The target is the chemotaxis protein CheW from Bacillota.

Target sequence: MAEKQYVIFKLGNEEYGVDIMNVKEISEYKPSVKVPNTPKFVDGIINLRGDITPIINLKKRFNLEETEINSDTRIIVIHVKNRQVGFVVDEASQVLRLSEENIEQAPELIAGVDKKYITGVGKLKDRIVLLLNLEEVLSDDEKEKIQHIQQNI

Starting minibinder sequence: NILKEAYKIVNSERKDAKDLRDDIAEILSKDDSEEAEQLLYDVSEIYLIINGGFNKILDKLEELIEEEEKQ

Co-folded model of the target and the binder:
């Protein structure tokens, strides 16, 4: 493998990356419609050109400080179990190319015991980027709850 | 309504671009070479840019259609 491309997104001042092959689209922010009895990190649903899309607030999911929605706010759309799911992020304007030599295993301090969604740390000169598998950010139980939202619409 | 016809045309082209990207990805996935894999990554990046452009046009058309219907 020569290089993989990652979509770079921000939560606060920290940079994260997701394998571009897993990204269906990057959408501008749209206000969501609340759905009762969903986890707090589920902001609701949007209608994305005919596709009802649950919206996950990553800062809430990660217990990070929430910031205002602005013109840089984006939704990264991926497939989870053949359904699309959107993730709200503060910015998603760059693609970064990383080779294996630029990717290291995440230090135990940041990965933790149960953080299987962290796939590595990208290092390029002046940048450190935490690489994620966004599908794995949701537990199996959480994926099930989100599927029920889509089925009941 | 001319705005709704424009929307249909742009949305059709957006879907065609996605189908083309998927077709290219299927062909390239059959080749194990580093060159084919790198091309697949490059095509995926180009597709996200193109899709973003179509979505921007569609968002503007939705706004204009909504404004027209308020009058």

All structures and effects on binding described here are a prediction model's estimates, presumably sensible but never measured.

The first round applies Tyr7Phe/Leu48Val to the starting design, and the result is a large predicted loss. Leu48, on the binder's second helix, rests against CheW's Ile20, Val23 and Glu25, whereas Tyr7, on the first, only grazes target Arg49. The variant cannot be placed reliably, although valine may be too short for leucine's site. The starting design remains the template, the best design so far and the basis for further edits.

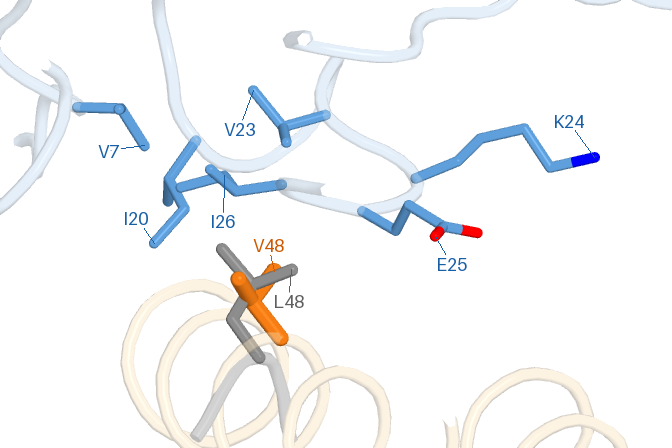
Leu48Val near target Ile20, Val23 and Glu25, with the old side chain gray, the new one orange and target residues blue. Throughout, dashed lines are the polar contacts of just the one model drawn; the text goes by what most predictions agree on, which may be fewer bonds.

Arg14Glu/Asp42Asn scores far below the template. Glutamate should relieve the repulsion between first-helix Arg14 and target Arg49, but asparagine removes the charge with which second-helix Asp42 pairs with target Arg97. Losing that salt bridge is a plausible cause, though no dependable complex is available to check.

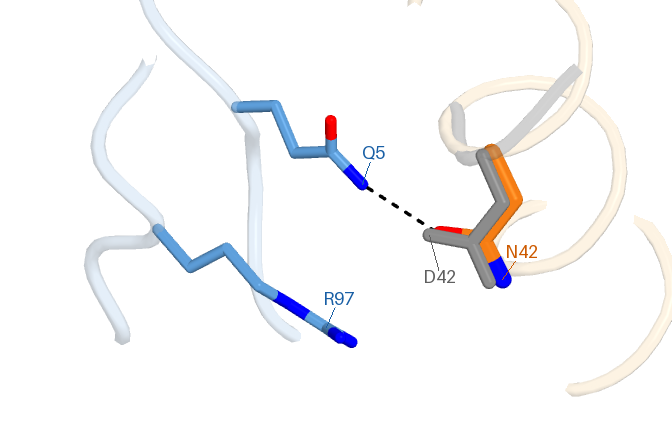
Asp42Asn beside target Gln5 and Arg97.

Asp59Glu/Glu62Pro, late in the second helix, is expected to hurt. Position 59 keeps its salt bridge to target Arg49, and position 62 gives up only a faint contact with target Lys30. With so little changed at the interface, proline's tendency to disrupt helices is the likelier explanation.

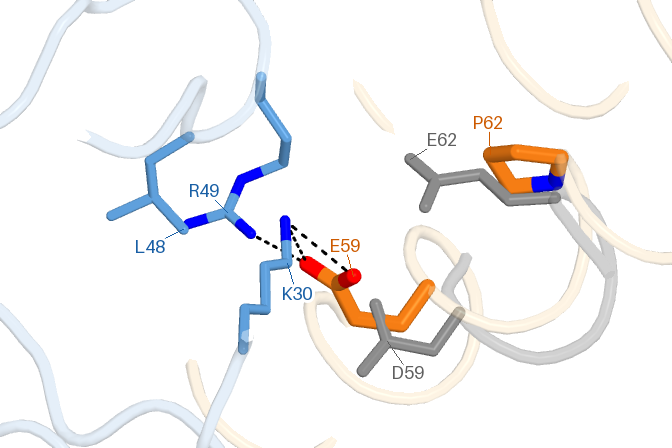
Asp59Glu/Glu62Pro with target Lys30 and Arg49.

Gln38Lys/Leu58Glu is computed to be strongly unfavorable. In the template's second helix, Gln38 hydrogen-bonds to CheW's Gln5 and Glu3 backbone, while Leu58 lies against its Arg49. Charged replacements may serve neither role, but the variant's position on the target is too uncertain to tell.

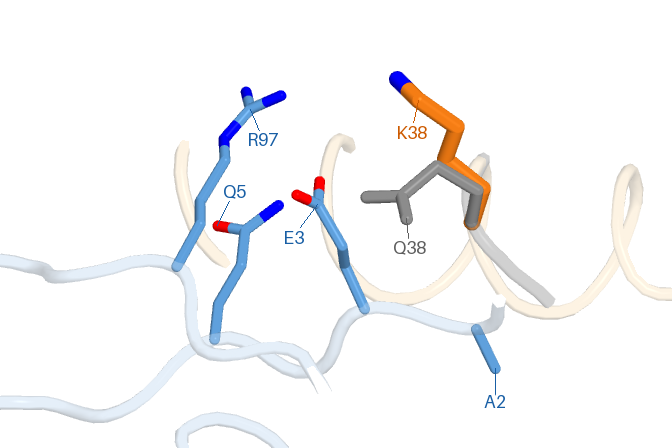
Gln38Lys near target Glu3, Gln5 and Arg97.

Arg14Tyr/Lys18Tyr brings a predicted gain and becomes the template. Where arginine faced a like charge, Tyr14 lies against target Arg49 and Glu25 and hydrogen-bonds to the latter. Lys18 merely brushed target Lys24, whereas Tyr18 rests on it and bonds to target His79. Replacing positive charges with polar aromatic rings seems to suit this largely basic patch. The binder's Lys15 and Arg21 also gain hydrogen bonds to the target backbone, at Arg49 and Met21 respectively.

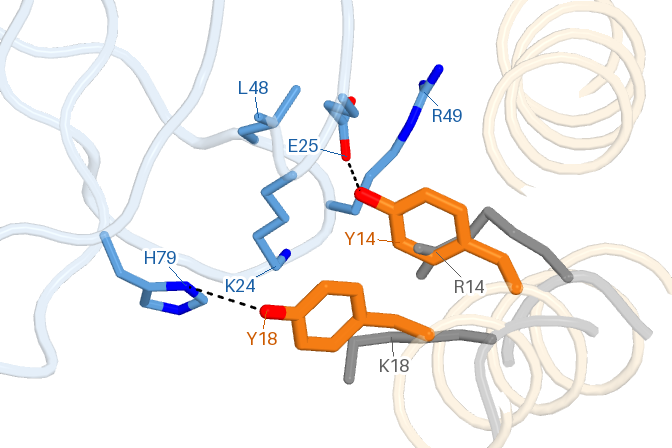
Arg14Tyr/Lys18Tyr among target Lys24, Glu25, Arg49 and His79.

Tyr14Phe/Tyr41Arg is expected to hurt badly. Phe14 keeps contact with target Arg49 but loses Glu25. Tyr41, in the second helix, nestles among CheW's Lys4, Gln5, Asp19, Ile20 and Met21, hydrogen-bonding to Asp19. Arginine forms a salt bridge with that aspartate, yet covers less of the site and brings positive charge near Lys4. Both edits could contribute.

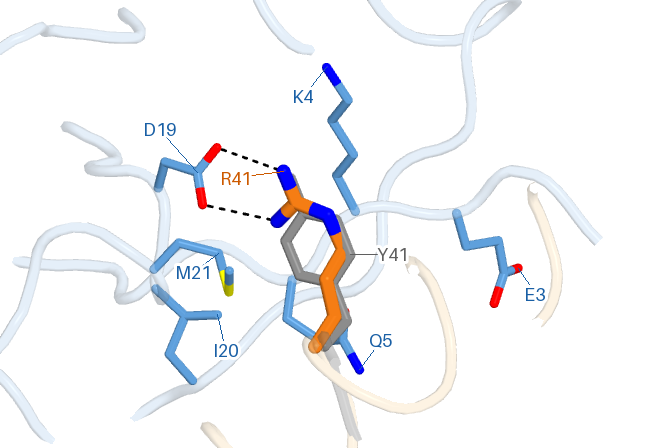
Tyr41Arg with target Lys4, Gln5, Asp19, Ile20 and Met21.

With Tyr14Phe/Tyr18Thr, the design scores far below the template. Phe14 again lacks the hydroxyl that bonds to target Glu25, and the small Thr18 only skims target Lys24 and misses His79. The hydrogen bonds from binder Lys15 and Arg21 vanish too, suggesting that the first helix as a whole sits more loosely.

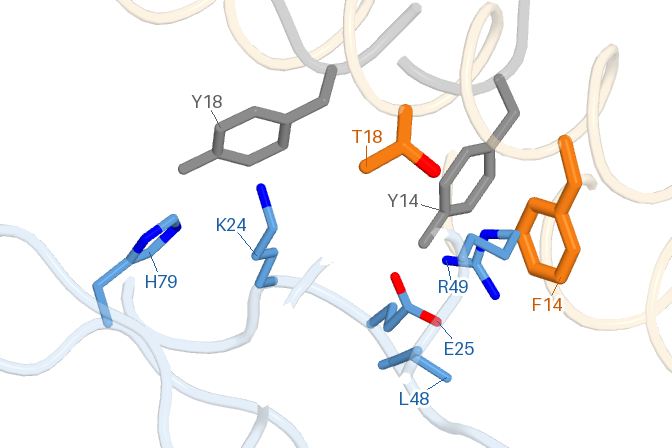
Tyr14Phe/Tyr18Thr near target Lys24, Glu25, Arg49 and His79.

Lys15Arg/Leu40Met is computed to be favorable, and both edits enter the template. Arg15 retains the hydrogen bond to the backbone of target Arg49 and adds a salt bridge to Asp51 in the same CheW loop. Met40 leans on target Met21 much as leucine did. Arginine's broad guanidinium group, able to serve two partners, may explain the gain, although neither edit is tested alone.

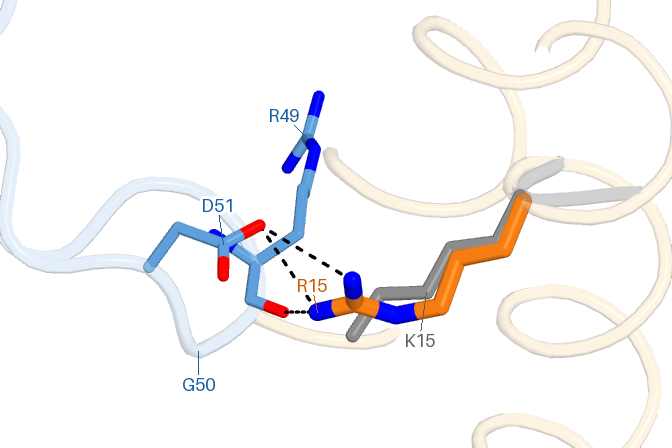
Lys15Arg beside target Arg49, Gly50 and Asp51.

Ala25Asn/Glu37Ile scores about level with the template and is not adopted. Binder position 25, in the first helix, has no lasting target contact with either side chain. Glu37, in the second, lightly touches CheW's Ala2, Lys4 and Met21, and isoleucine only Ala2. Both positions appear peripheral.

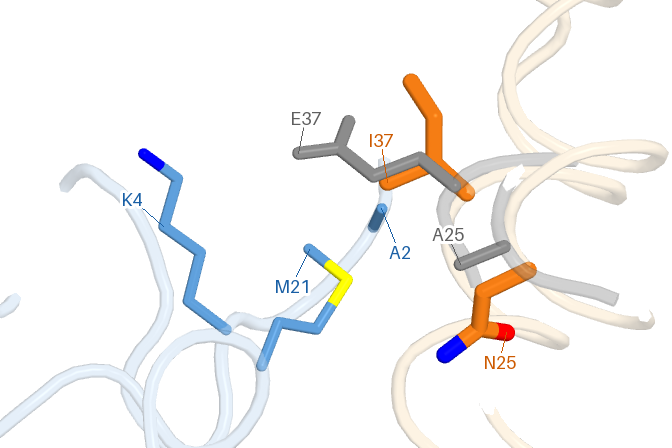
Ala25Asn/Glu37Ile with target Ala2, Lys4 and Met21.

Asn51Val/Lys70Ala gives a predicted loss. Binder Asn51 grazes target Glu25 and Ile26, valine grazes only Glu25, and position 70, near the binder's C terminus, makes no stable contact. These contacts do not explain the result, though valine's modest helix propensity might.

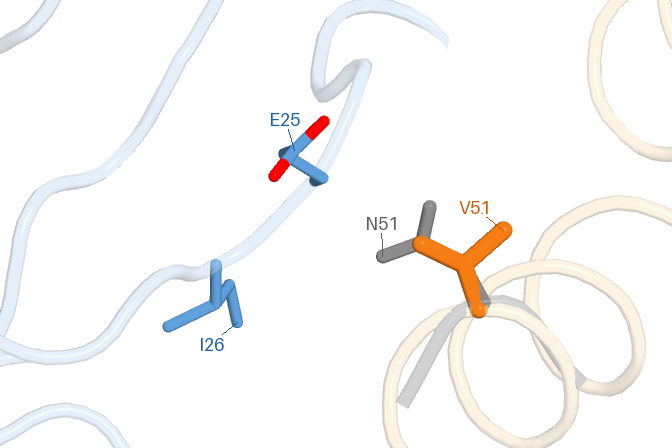
Asn51Val near target Glu25 and Ile26.

Tyr18Ser/Met40Lys is computed to be roughly neutral, so the template stands. Serine abandons target Lys24 and His79, while Lys40 still lies against target Met21, presumably through its aliphatic stem. Elsewhere, binder Gln38 and Glu45 gain hydrogen bonds to target Gln5, binder Arg21 moves its bond along the target backbone from Met21 to Lys24, and binder Tyr47 loses its own bond there. Tyr18 thus looks dispensable, or at least open to compensation.

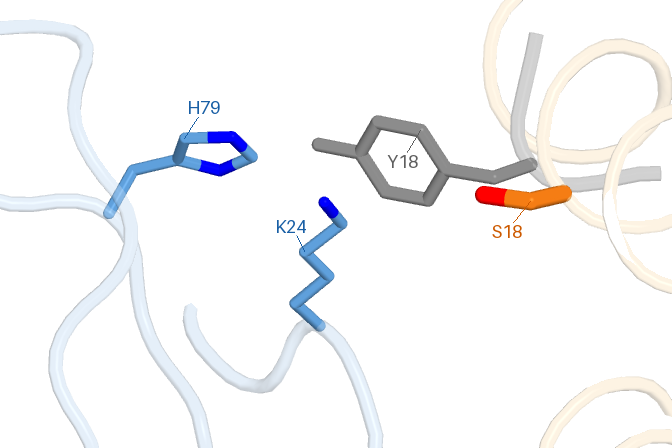
Tyr18Ser beside target Lys24 and His79.

Glu45Ile/Leu48Tyr, in the middle of the second helix, produces a large predicted loss. Ile45 keeps contact with target Gln5 but loses Ile20 and the salt bridge to Arg97. Tyr48 reaches CheW's Val7, Ile20, Ile26 and Val95, where leucine met Ile20 and Val23. Despite this wider reach, binder Asp42 loses its salt bridge and Ser44 parts from target Ile20, as though the bulky ring displaced the helix.

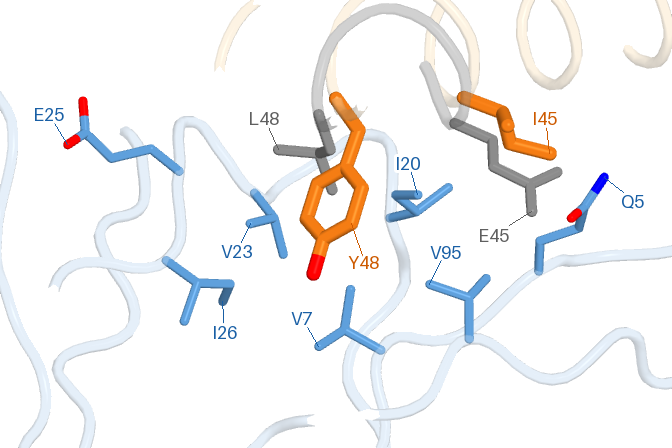
Glu45Ile/Leu48Tyr among target Gln5, Val7, Ile20, Ile26 and Val95.

Glu34Leu/Glu45Ile is expected to make little difference and is not carried forward. Leu34, early in the second helix, adds target Met1 to the existing contact with Ala2. Ile45 lies against target Gln5 and Ile20, and its missing salt bridge may be offset by new ones from binder Glu37 and Asp59 to target Lys4 and Lys30. Tolerance of Ile45 here points to Tyr48 as the main problem in the previous round.

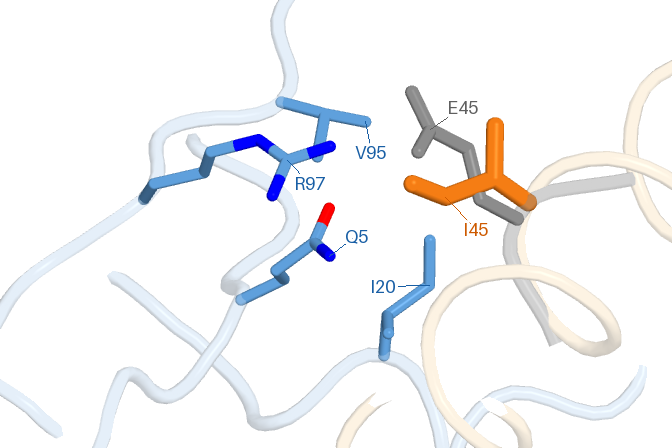
Glu45Ile with target Gln5, Ile20, Val95 and Arg97.

Arg21Ala/Tyr41Phe scores far below the template. The edits remove the groups that hydrogen-bond to CheW's Met21 backbone and Asp19, respectively. No trustworthy arrangement emerges for the variant, so either bond, or both, may be needed to hold the helices in place.

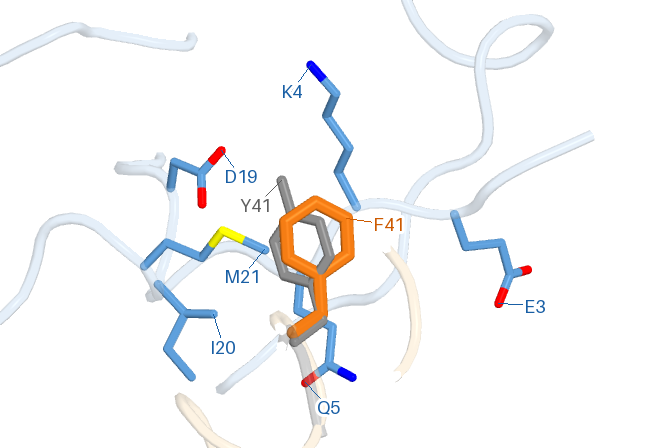
Tyr41Phe, laid onto the template's pose, near target Lys4, Asp19 and Met21.

Glu34Met/Glu62Tyr is computed to be highly unfavorable. Position 34 merely trades target Ala2 for Met1. In the current template, however, Glu62 forms salt bridges with target Lys30 and Arg49, and tyrosine finds no lasting contact. Binder Arg15 also loses its bond to the Arg49 backbone. Since position 34 earlier accepted leucine, the missing charge at 62 is the more probable cause.

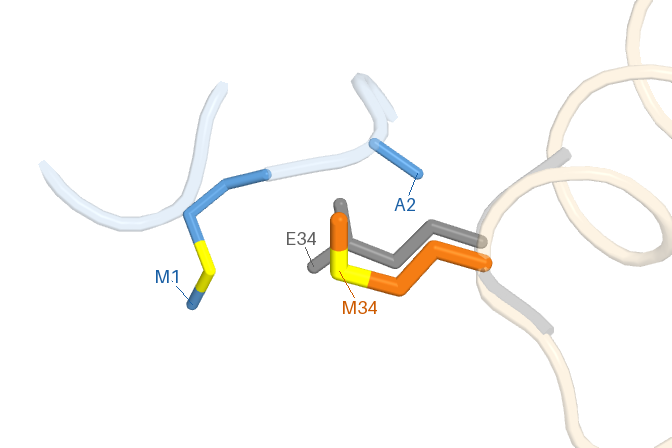
Glu34Met beside target Met1 and Ala2.

For Glu45Trp/Tyr47Val, the predicted loss is large. Trp45 covers target Gln5, Ile20 and Val95 but forms no salt bridge with Arg97, and Val47 loses tyrosine's hydrogen bond to the backbone of target Lys24. Each of those bonds has disappeared before without a net penalty, so tryptophan's bulk, the missing ring at 47 or the combination may be responsible.

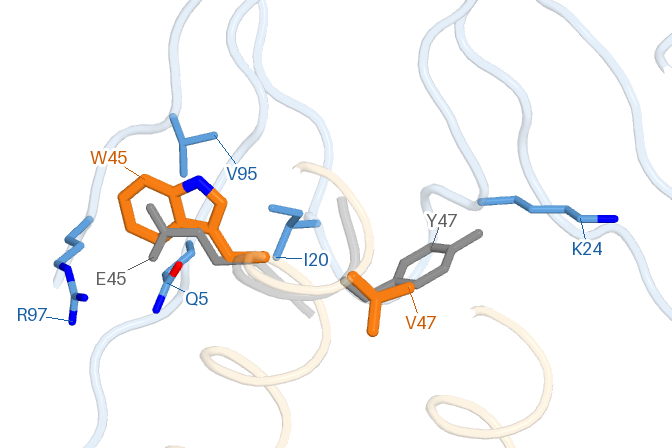
Glu45Trp/Tyr47Val with target Gln5, Ile20, Lys24, Val95 and Arg97.

Arg21Leu/Asn51Leu is expected to hurt severely. Leu21 cannot reproduce arginine's hydrogen bond to the backbone of target Met21, and Leu51 replaces a polar group near target Glu25. The variant has no reliable placement. Each position has now featured in two predicted losses, always alongside another edit.

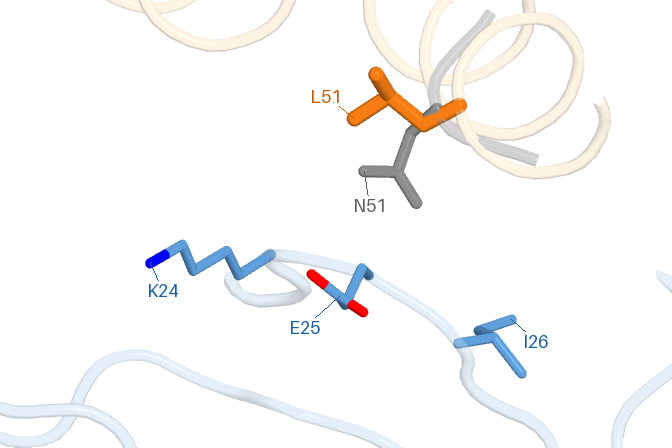
Asn51Leu near target Lys24, Glu25 and Ile26.

The best design overall is the template from the eighth round, which carries Arg14Tyr/Lys15Arg/Lys18Tyr/Leu40Met and scores far above the starting design.

Final sequence: NILKEAYKIVNSEYRDAYDLRDDIAEILSKDDSEEAEQLMYDVSEIYLIINGGFNKILDKLEELIEEEEKQ

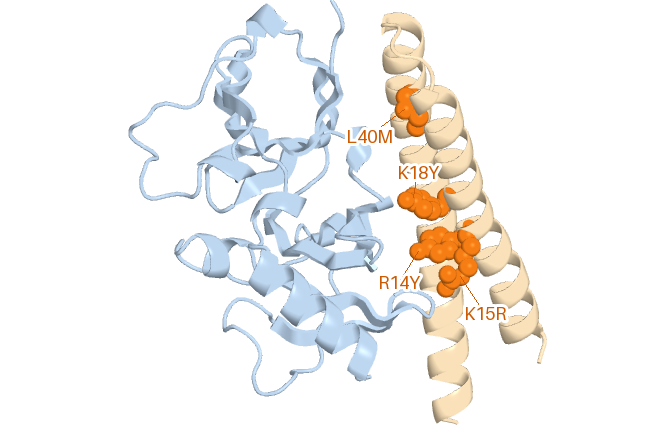
The final complex, with CheW pale blue, the binder pale orange and the side chains that differ from the start as orange spheres.

The predictions favor a binder whose second helix covers CheW's Ile20 and its neighbors with closely fitting side chains: a tyrosine at 41 that also bonds to target Asp19, and a leucine at 48. Acidic residues at binder positions 42, 59 and 62 flank this core and meet target Arg97, Arg49 and Lys30. On the first helix, the favored residues are a tyrosine at 14 for target Glu25 and Arg49, an arginine at 15 for target Asp51, and an arginine at 21 for the target backbone. Binder positions 18, 25, 34, 37 and 40 appear more permissive, and 45 can accept isoleucine.

Because the edits come in pairs, these assignments are inferences. Within that limit, the predictions argue against placing positive charge directly opposite CheW's basic side chains, removing the hydroxyls at 14 and 41 or the charges at 42 and 62, and making 21 and 51 hydrophobic. They also disfavor shrinking 47 or 48, crowding 45 or 48 with large aromatic rings, and putting proline in the second helix.